Q: The target is a histidine kinase from the TACK group, possibly a single domain of it.

Target: MSKQLTVGDIMTSPVVTVLFSDPVIAAVNKMITHDIGAVIVMMGGQPAGIITERDILKKIIMEGRDPKKTMCQDIMTKPLVTVESDTPVARALALMKEKDIRRLPVVKMGRLVGIVTEKDIIRKII

Starting antibody Fv: VH: QVQLVQSGAEVKKPGSSVKVSCKASGGTFNTYNFSWVRQAPGQGLEYLGYISPILGTSRYNQKFKGRVTITADKSTSTAYMELSSLRSEDTAVYYCARTDFSENEDDDKLYWGQGTMVTVSS VL: DVVMTQSPLSLPVTLGQPASISCRSSQSLVDKHGVNELYWFQQRPGQSPRRLIYKASNRYSGVPDRFSGSGSGTDFTLKISRVEAEDVGVYYCMQEFTSFDTFGQGTKLEIK

Predicted structure:
């Protein structure tokens, strides 16, 4: 019998991040160097937003903006939807469907501890 | 530095509610949580829950069976804890605490309010 | 529902001597990365609690070197190598492994 898996059991850590005041090119560089489709935008010591490859295409490329002169806070998706690390994966998946998102930052008492993707959850159910 | 000032002591009857405030002042820009902890006479510490104003989320200790509500008002830098359906065992000093987050956890700053005595008696 | 049990509950110590406080949890506090989610706090008489140790063995900034934490899984220890007068107070362990923190009962350290 399988036990109930939590997002903390399957999350990726440490999380790749940028600062809210960093230029968008820094987020792009991290996506490339870490081979990831999203980075978390930090304000102080807490997560504040998320930037995806799709955000880069829509908000930078399609709008003709300079990624060297645009700050991450200017294009990040906010408010950030998060889950606590002890959240069951089924509830996290339901939240992703409800909010139409594919990635969830994982927090413990408000501190960023990981990130989980819809793909990661689906792979674990199998 | 950050200073936390809580509302004054309260005497309540069983079955009523109490709402304790915690106003933060001073300090610099930072991201933070507010937490609430209580200490009954002669007892240890008991955690009630927290709120993250920047995330807009709150969590509560299930021991209280939904009797605790924690909120915050960003414009006044004030957190609130409301405890309903009071019982005599809820007699305690209620503390607010604020954790200001740094890049490294060992550099986080923890600030405490002065405590608010809540007495529940008939 | 993680129960945290401290011993002793009262610890009279001679000034300058070592002190040791035990904390046992009802379940393992080790996460999937091998990190023990166990914390130590100090509450001096008439003061709010302050943090001493995070993740079983790491001192917070400003905590004197005479404080050390050790242990893993279910059994944890806080040691004070040479007790000073300012160390009088109540010491708590706390777990952060589950969805909500729980504290031990506290250990009152006194100078004999």
């Amino acid at each position: 019998m399988s036990k109930q898996l939590t997002v903390g059991d399957i999350m990726t850590s440490p999380v790749v991040t940028v600062l809210f005041s960093d230029p968008v090119i820094a987020a792009v560089n991290k996506m490339i160097t870490h081979d990831i489709g999203a980075v978390i935008v930090m304000m102080g010591g807490q997560p504040a937003g998320i930037i995806t490859e799709r955000d880069i295409l829509k908000k930078i490329i399609m709008e003709g903006r300079d990624p060297k002169k645009t700050m991450c806070q200017d294009i990040m998706t906010k408010p950030l939807v998060t889950v606590e690390s002890d959240t069951p994966v089924a509830r996290a998946l339901a939240l992703m469907k409800e909010k139409d998102i594919r990635r969830l930052p994982v927090v413990k008492m408000g501190r960023l501890v990981g990130i989980v993707t819809e793909k990661d959850i689906i792979r674990k159910i199998i | 530095q950050v200073q936390l000032v809580q509302s004054g002591a309260e005497v309540k009857k069983p079955g009523s509610s109490v709402k304790v405030s915690c106003k933060a002042s001073g300090g610099t820009f930072n991201t933070y949580n507010f937490s609430w902890v209580r200490q009954a006479p002669g007892q240890g510490l008991e955690y009630l829950g927290y709120i993250s104003p920047i995330l807009g989320t709150s969590r509560y200790n299930q021991k209280f069976k939904g009797r605790v509500t924690i909120t915050a008002d960003k414009s006044t830098s004030t957190a609130y804890m409301e405890l309903s359906s009071l019982r005599s065992e809820d007699t305690a000093v209620y503390y607010c605490a604020r954790t200001d987050f740094s890049e490294n956890e060992d550099d986080d700053k923890l600030y405490w309010g002065q405590g608010t005595m809540v007495t529940v008696s008939s | 529902d993680v129960v945290m049990t401290q011993s002793p509950l009262s610890l009279p110590v001679t000034l300058g001597q070592p002190a040791s406080i035990s904390c046992r949890s009802s379940q393992s506090l080790v996460d999937k990365h091998g990190v023990n989610e166990l914390y130590w706090f100090q509450q001096r008489p008439g003061q709010s609690p302050r943090r001493l140790i995070y993740k079983a063995s790491n001192r917070y900034s400003g905590v004197p070197d005479r404080f050390s934490g050790s242990g893993s899984g279910t059994d944890f220890t806080l040691k004070i190598s040479r007790v000073e007068a300012e160390d009088v107070g109540v010491y708590y362990c706390m777990q952060e492994f589950t969805s909500f923190d729980t504290f031990g009962q506290g250990t009152k350290l006194e100078i004999k």

All structures and binding effects here are computational predictions, not experimental measurements.

Is H:E105Y + L:T98H neutral as far as binding goes? I'm numbering each chain sequentially, with H: for heavy, L: for light and no prefix for the target.

A: Yes, it is predicted to be about neutral, so the starting sequence remains the working design. In CDR-H3, H:Glu105 only grazes Arg111, whereas tyrosine rests against it. In CDR-L3, histidine loses the faint contact of L:Thr98 with Asp86. Elsewhere, H:Tyr50 gains packing and a hydrogen bond at Gly110, while H:Phe101 leaves Gln46. Gains and losses may cancel.

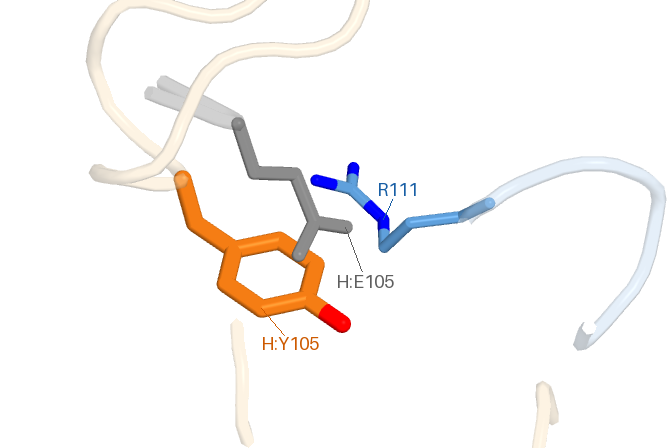
H:E105Y beside Arg111, with the old side chain gray, the new one orange and the target blue. Each close-up shows one of several predicted models, with close polar atoms joined by dashes; the text follows the consensus of the predictions, so the two can differ.

Q: What do you predict for complex formation with H:S52H + H:R59H?

A: It is predicted to be strongly disfavoured. In CDR-H2, H:Ser52 hydrogen-bonds to Gln46, and H:Arg59 forms salt bridges with Glu84 and Asp86. The variant cannot be placed reliably. Histidine is bulkier than serine and, unlike arginine, mostly uncharged, so either swap could be responsible.

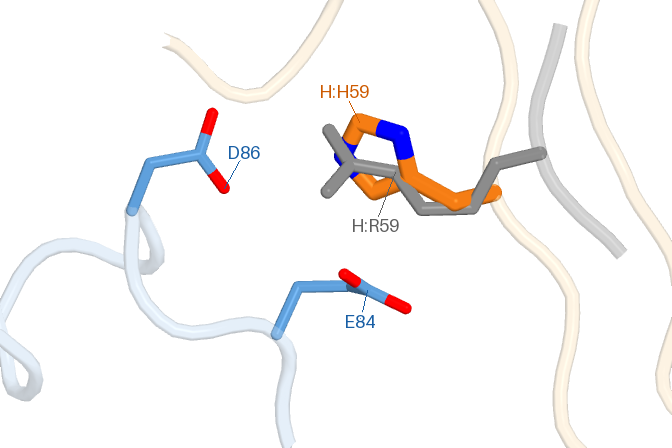
H:R59H with the target's Glu84 and Asp86.

Q: Suppose someone swaps in H:R59K + H:N104Y. Is that an upgrade for binding?

A: No, a large predicted downgrade, with no dependable bound structure. Lysine keeps the charge of H:Arg59 but lacks the broad guanidinium group that may let it span Glu84 and Asp86. H:Asn104 in CDR-H3 only brushes Arg111, though a bulky tyrosine there could also contribute.

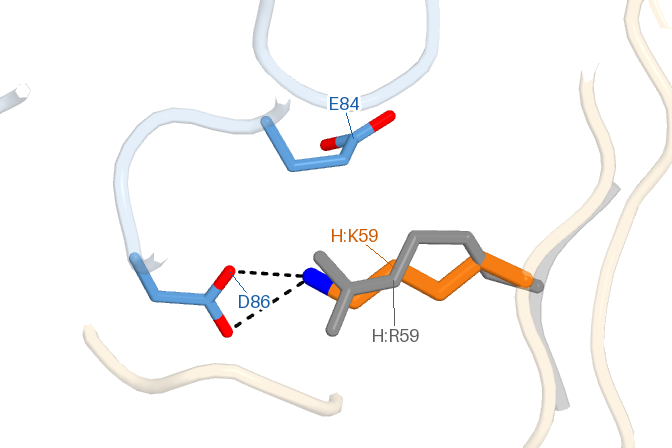
H:R59K with the target's Glu84 and Asp86.

Q: What's the verdict on H:N33D?

A: Unfavourable, with much weaker binding expected. H:Asn33 in CDR-H1 hydrogen-bonds to Gln46 and the backbone of Met109. The new contacts are uncertain, but aspartate is nearly the same size, which suggests that a negative charge is poorly tolerated here.

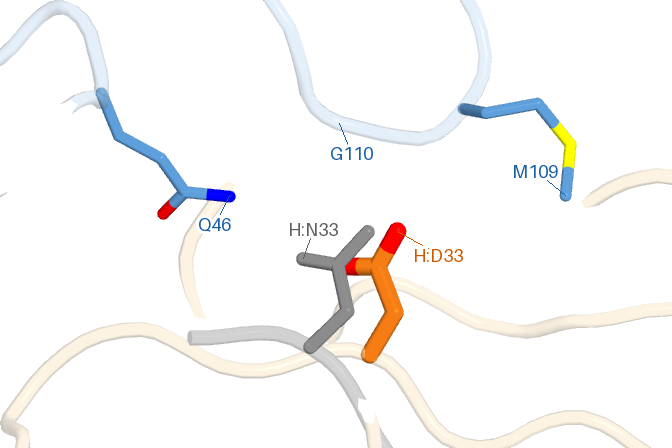
H:N33D with the target's Gln46, Met109 and Gly110.

Q: Is H:Y50T + L:D101T likely to harm binding?

A: Yes, it is predicted to be very harmful. H:Tyr50 in CDR-H2 hydrogen-bonds to Glu84 and lies against Met109, which L:Asp101 in CDR-L3 just reaches. No trustworthy complex emerges. Threonine is probably too short to do both of the tyrosine's jobs, although the swaps aren't separated here.

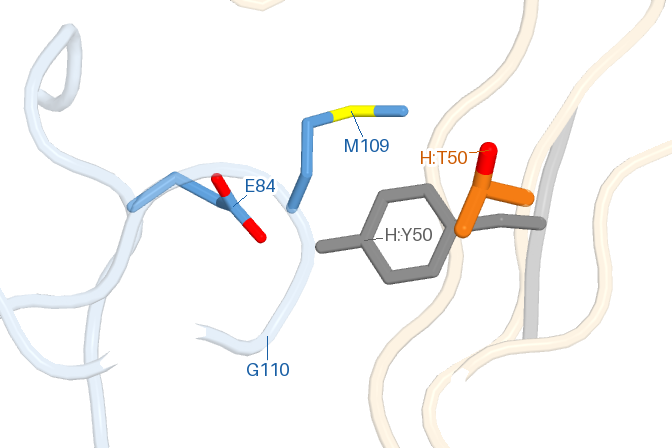
H:Y50T laid onto the working design's pose, with the target's Glu84, Met109 and Gly110.

Q: Is H:Y50D a neutral change for binding?

A: No, it is computed to be highly detrimental, and the binding geometry is unresolved. This single swap shows that the position matters by itself. Aspartate removes the ring that covers Met109 and may repel Glu84, the former hydrogen-bond partner.

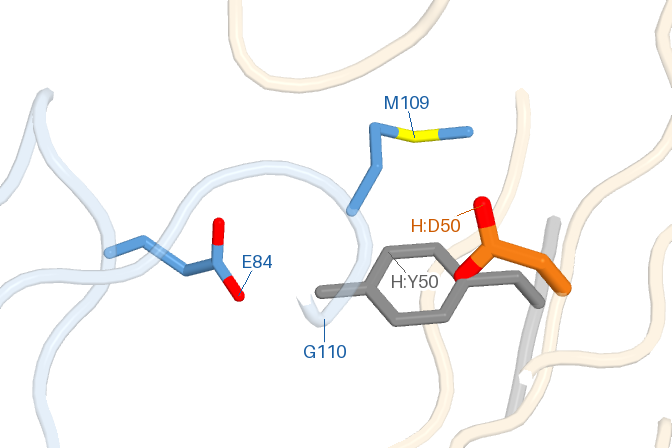
H:Y50D with the target's Glu84, Met109 and Gly110.

Q: What do you predict for complex formation with H:F101Y + H:E105P?

A: It is predicted to be disfavoured. H:Phe101 in CDR-H3 sits against Gly45, Gln46 and Arg111. Tyrosine keeps only Arg111 of these but adds a hydrogen bond to the Met109 backbone, while proline loses the slight contact of H:Glu105 with Arg111. H:Tyr50 gains a hydrogen bond to the Gly110 backbone, and L:Glu37 loses its salt bridge with Lys108. Proline may distort the loop, but this design can't assign the blame.

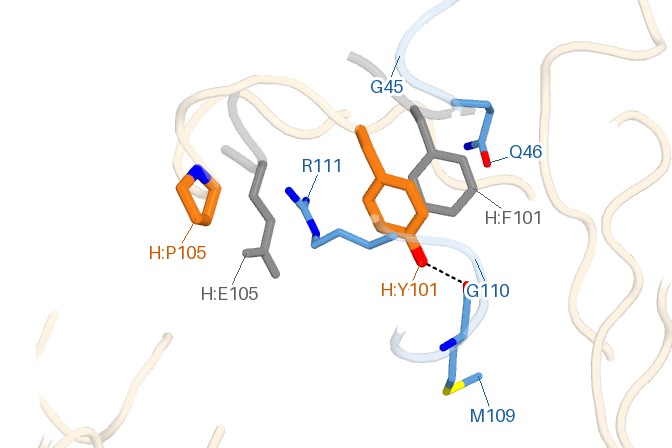
H:F101Y + H:E105P with the target's Gly45, Gln46, Met109, Gly110 and Arg111.

Q: Suppose H:D108S goes in. Would that be an upgrade?

A: No, a predicted downgrade. H:Asp108 in CDR-H3 forms a salt bridge with Arg111, which neutral serine cannot replace. That is the likely cost, though the variant's placement is uncertain.

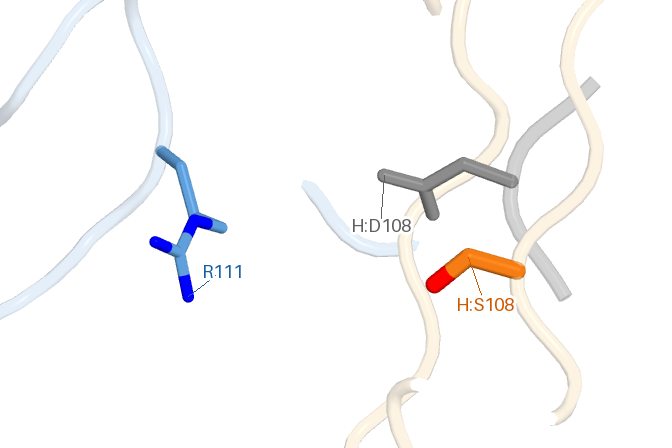
H:D108S with the target's Arg111.

Q: What's the verdict on H:Y32W?

A: Unfavourable, with weaker modelled binding. H:Tyr32 in CDR-H1 hydrogen-bonds to Gln46 through its own backbone, whereas tryptophan hardly meets that residue. H:Thr31 also comes away from Met43, and L:Lys32 loses its hydrogen bond to the Asp9 backbone. The larger ring may shift the loop.

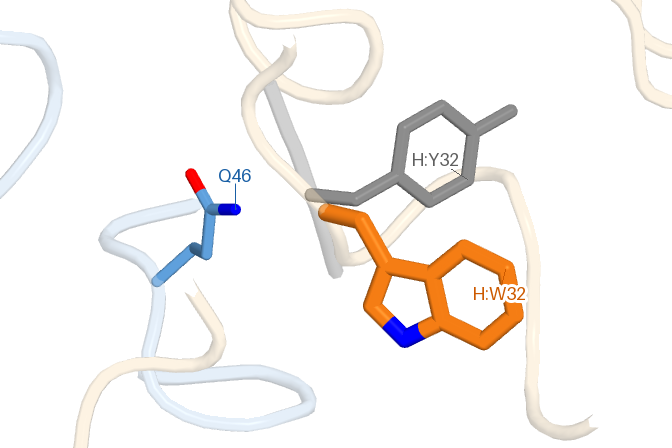
H:Y32W with the target's Gln46.

Q: Is H:Y32T + H:R59N likely to be harmful?

A: Yes, binding is expected to weaken, and the working design is still the starting one. Without a reliable structure, the new contacts are unknown. Asparagine cannot reproduce the salt bridges of H:Arg59 with Glu84 and Asp86, and threonine might disturb the backbone hydrogen bond from H:Tyr32 to Gln46.

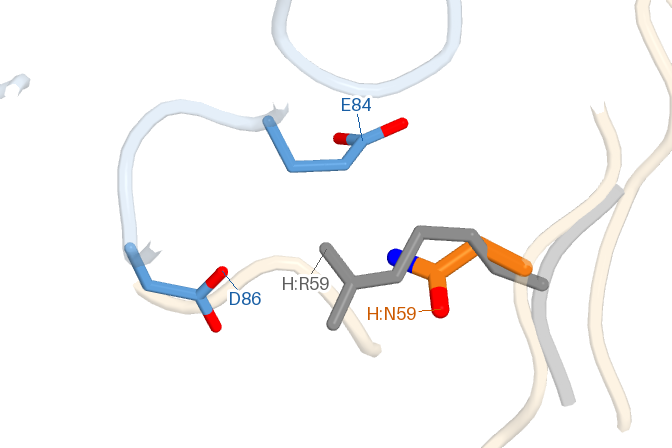
H:R59N with the target's Glu84 and Asp86.

Q: Is H:N33V + L:D101P neutral as far as binding goes?

A: No, it is predicted to be beneficial, and both swaps enter the working design. Valine gives up the hydrogen bonds of H:Asn33 and only skims Gln46, Met109 and Gly110. L:Pro101 settles against Met109, which aspartate scarcely reaches. Less polar surroundings plausibly suit that methionine, though neither swap can be credited alone. Since the asparagine's hydrogen bonds are dispensable here, charge looks the likelier problem with H:N33D.

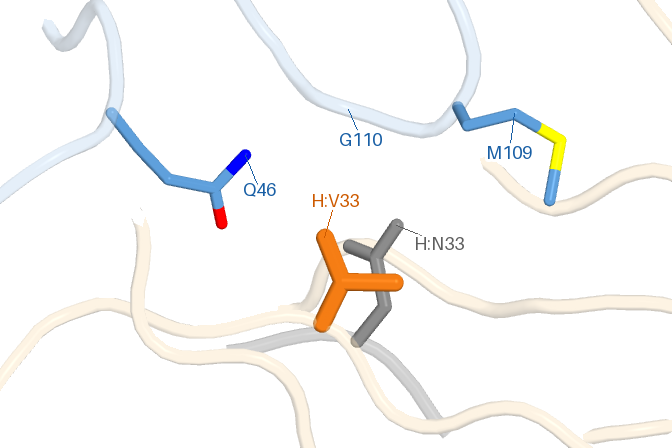
H:N33V with the target's Gln46, Met109 and Gly110.

Q: What do you predict for complex formation with H:F101Y alone on that design?

A: It is predicted to be favoured, and the swap is kept. H:Phe101 now contacts Gly45, Gly110 and Arg111. Tyrosine retains Gly110 and Arg111, trades Gly45 for Met109 and hydrogen-bonds to the Met109 backbone, presumably through its hydroxyl. The earlier result with H:E105P may therefore reflect that proline, or the different residues then at H:33 and L:101.

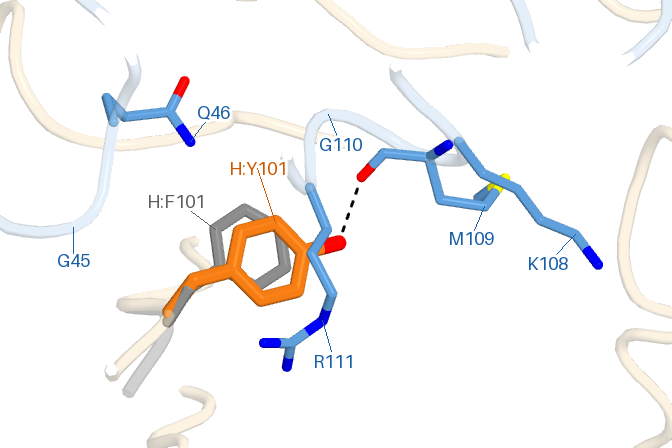
H:F101Y with the target's Gly45, Gln46 and Lys108 through Arg111.

Q: Suppose someone swaps in H:L55Y. Is that an upgrade?

A: No, a large predicted downgrade, so leucine stays. H:Leu55 in CDR-H2 nestles against Pro47, Leu80 and Thr82. Tyrosine keeps Pro47 and Thr82 but leaves Leu80 for Val107 and Gly110. Although H:Thr57 gains a hydrogen bond to Glu84, H:Ser52 loses its bond to Gln46, H:Thr31 parts from Met43, and H:Val33 from Gly110. The bigger ring seems to displace its neighbours.

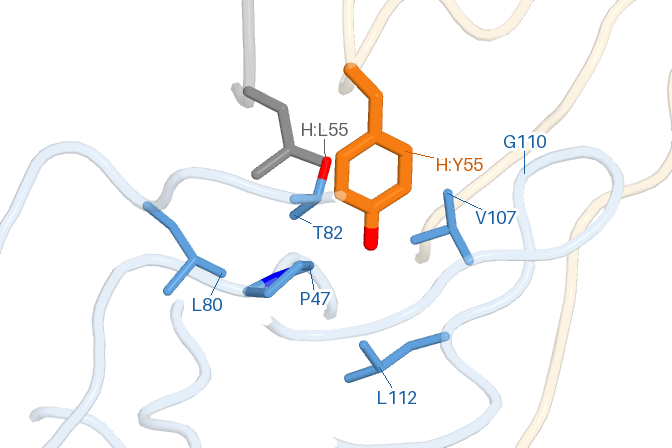
H:L55Y with the target's Pro47, Leu80, Thr82, Val107, Gly110 and Leu112.

Q: What's the verdict on H:T31I?

A: Favourable: predicted binding improves, and the swap joins the working design. Both side chains lie against Met43 from CDR-H1, so the contacts alone don't explain the gain. Larger, nonpolar isoleucine may simply be a better match for methionine.

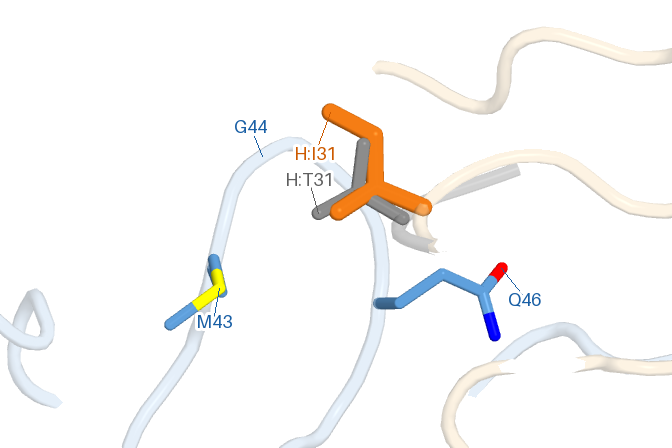
H:T31I with the target's Met43, Gly44 and Gln46.

Q: Is L:H33F likely to harm binding?

A: No, it is predicted to be roughly neutral, and it isn't carried forward. L:His33 in CDR-L1 lightly touches Ser13, while phenylalanine leans on both Met11 and Ser13. The contacts don't reveal why that extra packing brings no clear benefit.

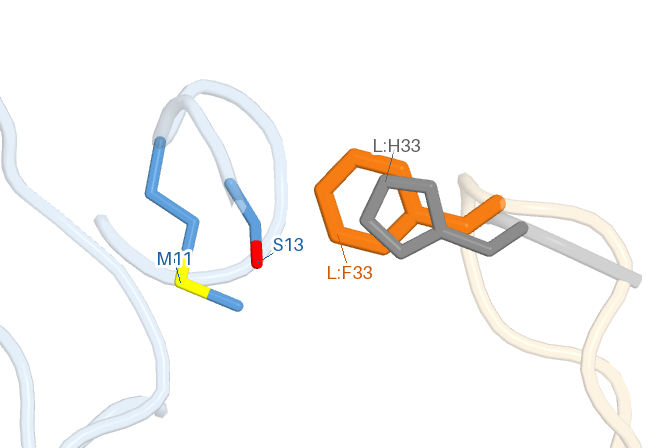
L:H33F with the target's Met11 and Ser13.

Q: Which design is best overall?

A: The one carrying H:T31I + H:N33V + H:F101Y + L:D101P. It is predicted to bind far better than the start, with a confidently modelled interface.

Final design: VH: QVQLVQSGAEVKKPGSSVKVSCKASGGTFNIYVFSWVRQAPGQGLEYLGYISPILGTSRYNQKFKGRVTITADKSTSTAYMELSSLRSEDTAVYYCARTDYSENEDDDKLYWGQGTMVTVSS VL: DVVMTQSPLSLPVTLGQPASISCRSSQSLVDKHGVNELYWFQQRPGQSPRRLIYKASNRYSGVPDRFSGSGSGTDFTLKISRVEAEDVGVYYCMQEFTSFPTFGQGTKLEIK

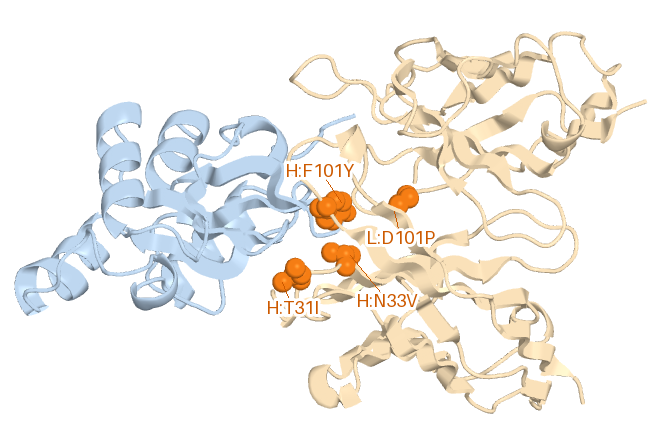
The whole final complex, with the target pale blue, the binder pale orange and the changed side chains as orange spheres.

Q: What does this target want from a binder?

A: The predictions favour nonpolar surfaces against Met43 and Met109. H:Ile31 and H:Ile54 cover Met43, while H:Tyr47, H:Tyr50, H:Tyr101 and L:Pro101 gather around Met109, with H:Val33 against neighbouring Gly110. The valine and proline are supported only as a pair. Tyrosine suits H:50 and H:101, apparently because it combines packing with a hydrogen bond, to Glu84 and the Met109 backbone respectively.

Around that core, they favour keeping the polar partners: H:Arg59 for Glu84 and Asp86, H:Asp108 for Arg111, and small H:Ser52 for Gln46. The evidence at H:52 and H:59 comes only from paired swaps.

They argue against aspartate at H:33 or H:50, removing the charge at H:108, and bulkier rings such as tryptophan at H:32 or tyrosine at H:55. Extra aromatic contact at H:105 or L:33 shows no clear predicted benefit.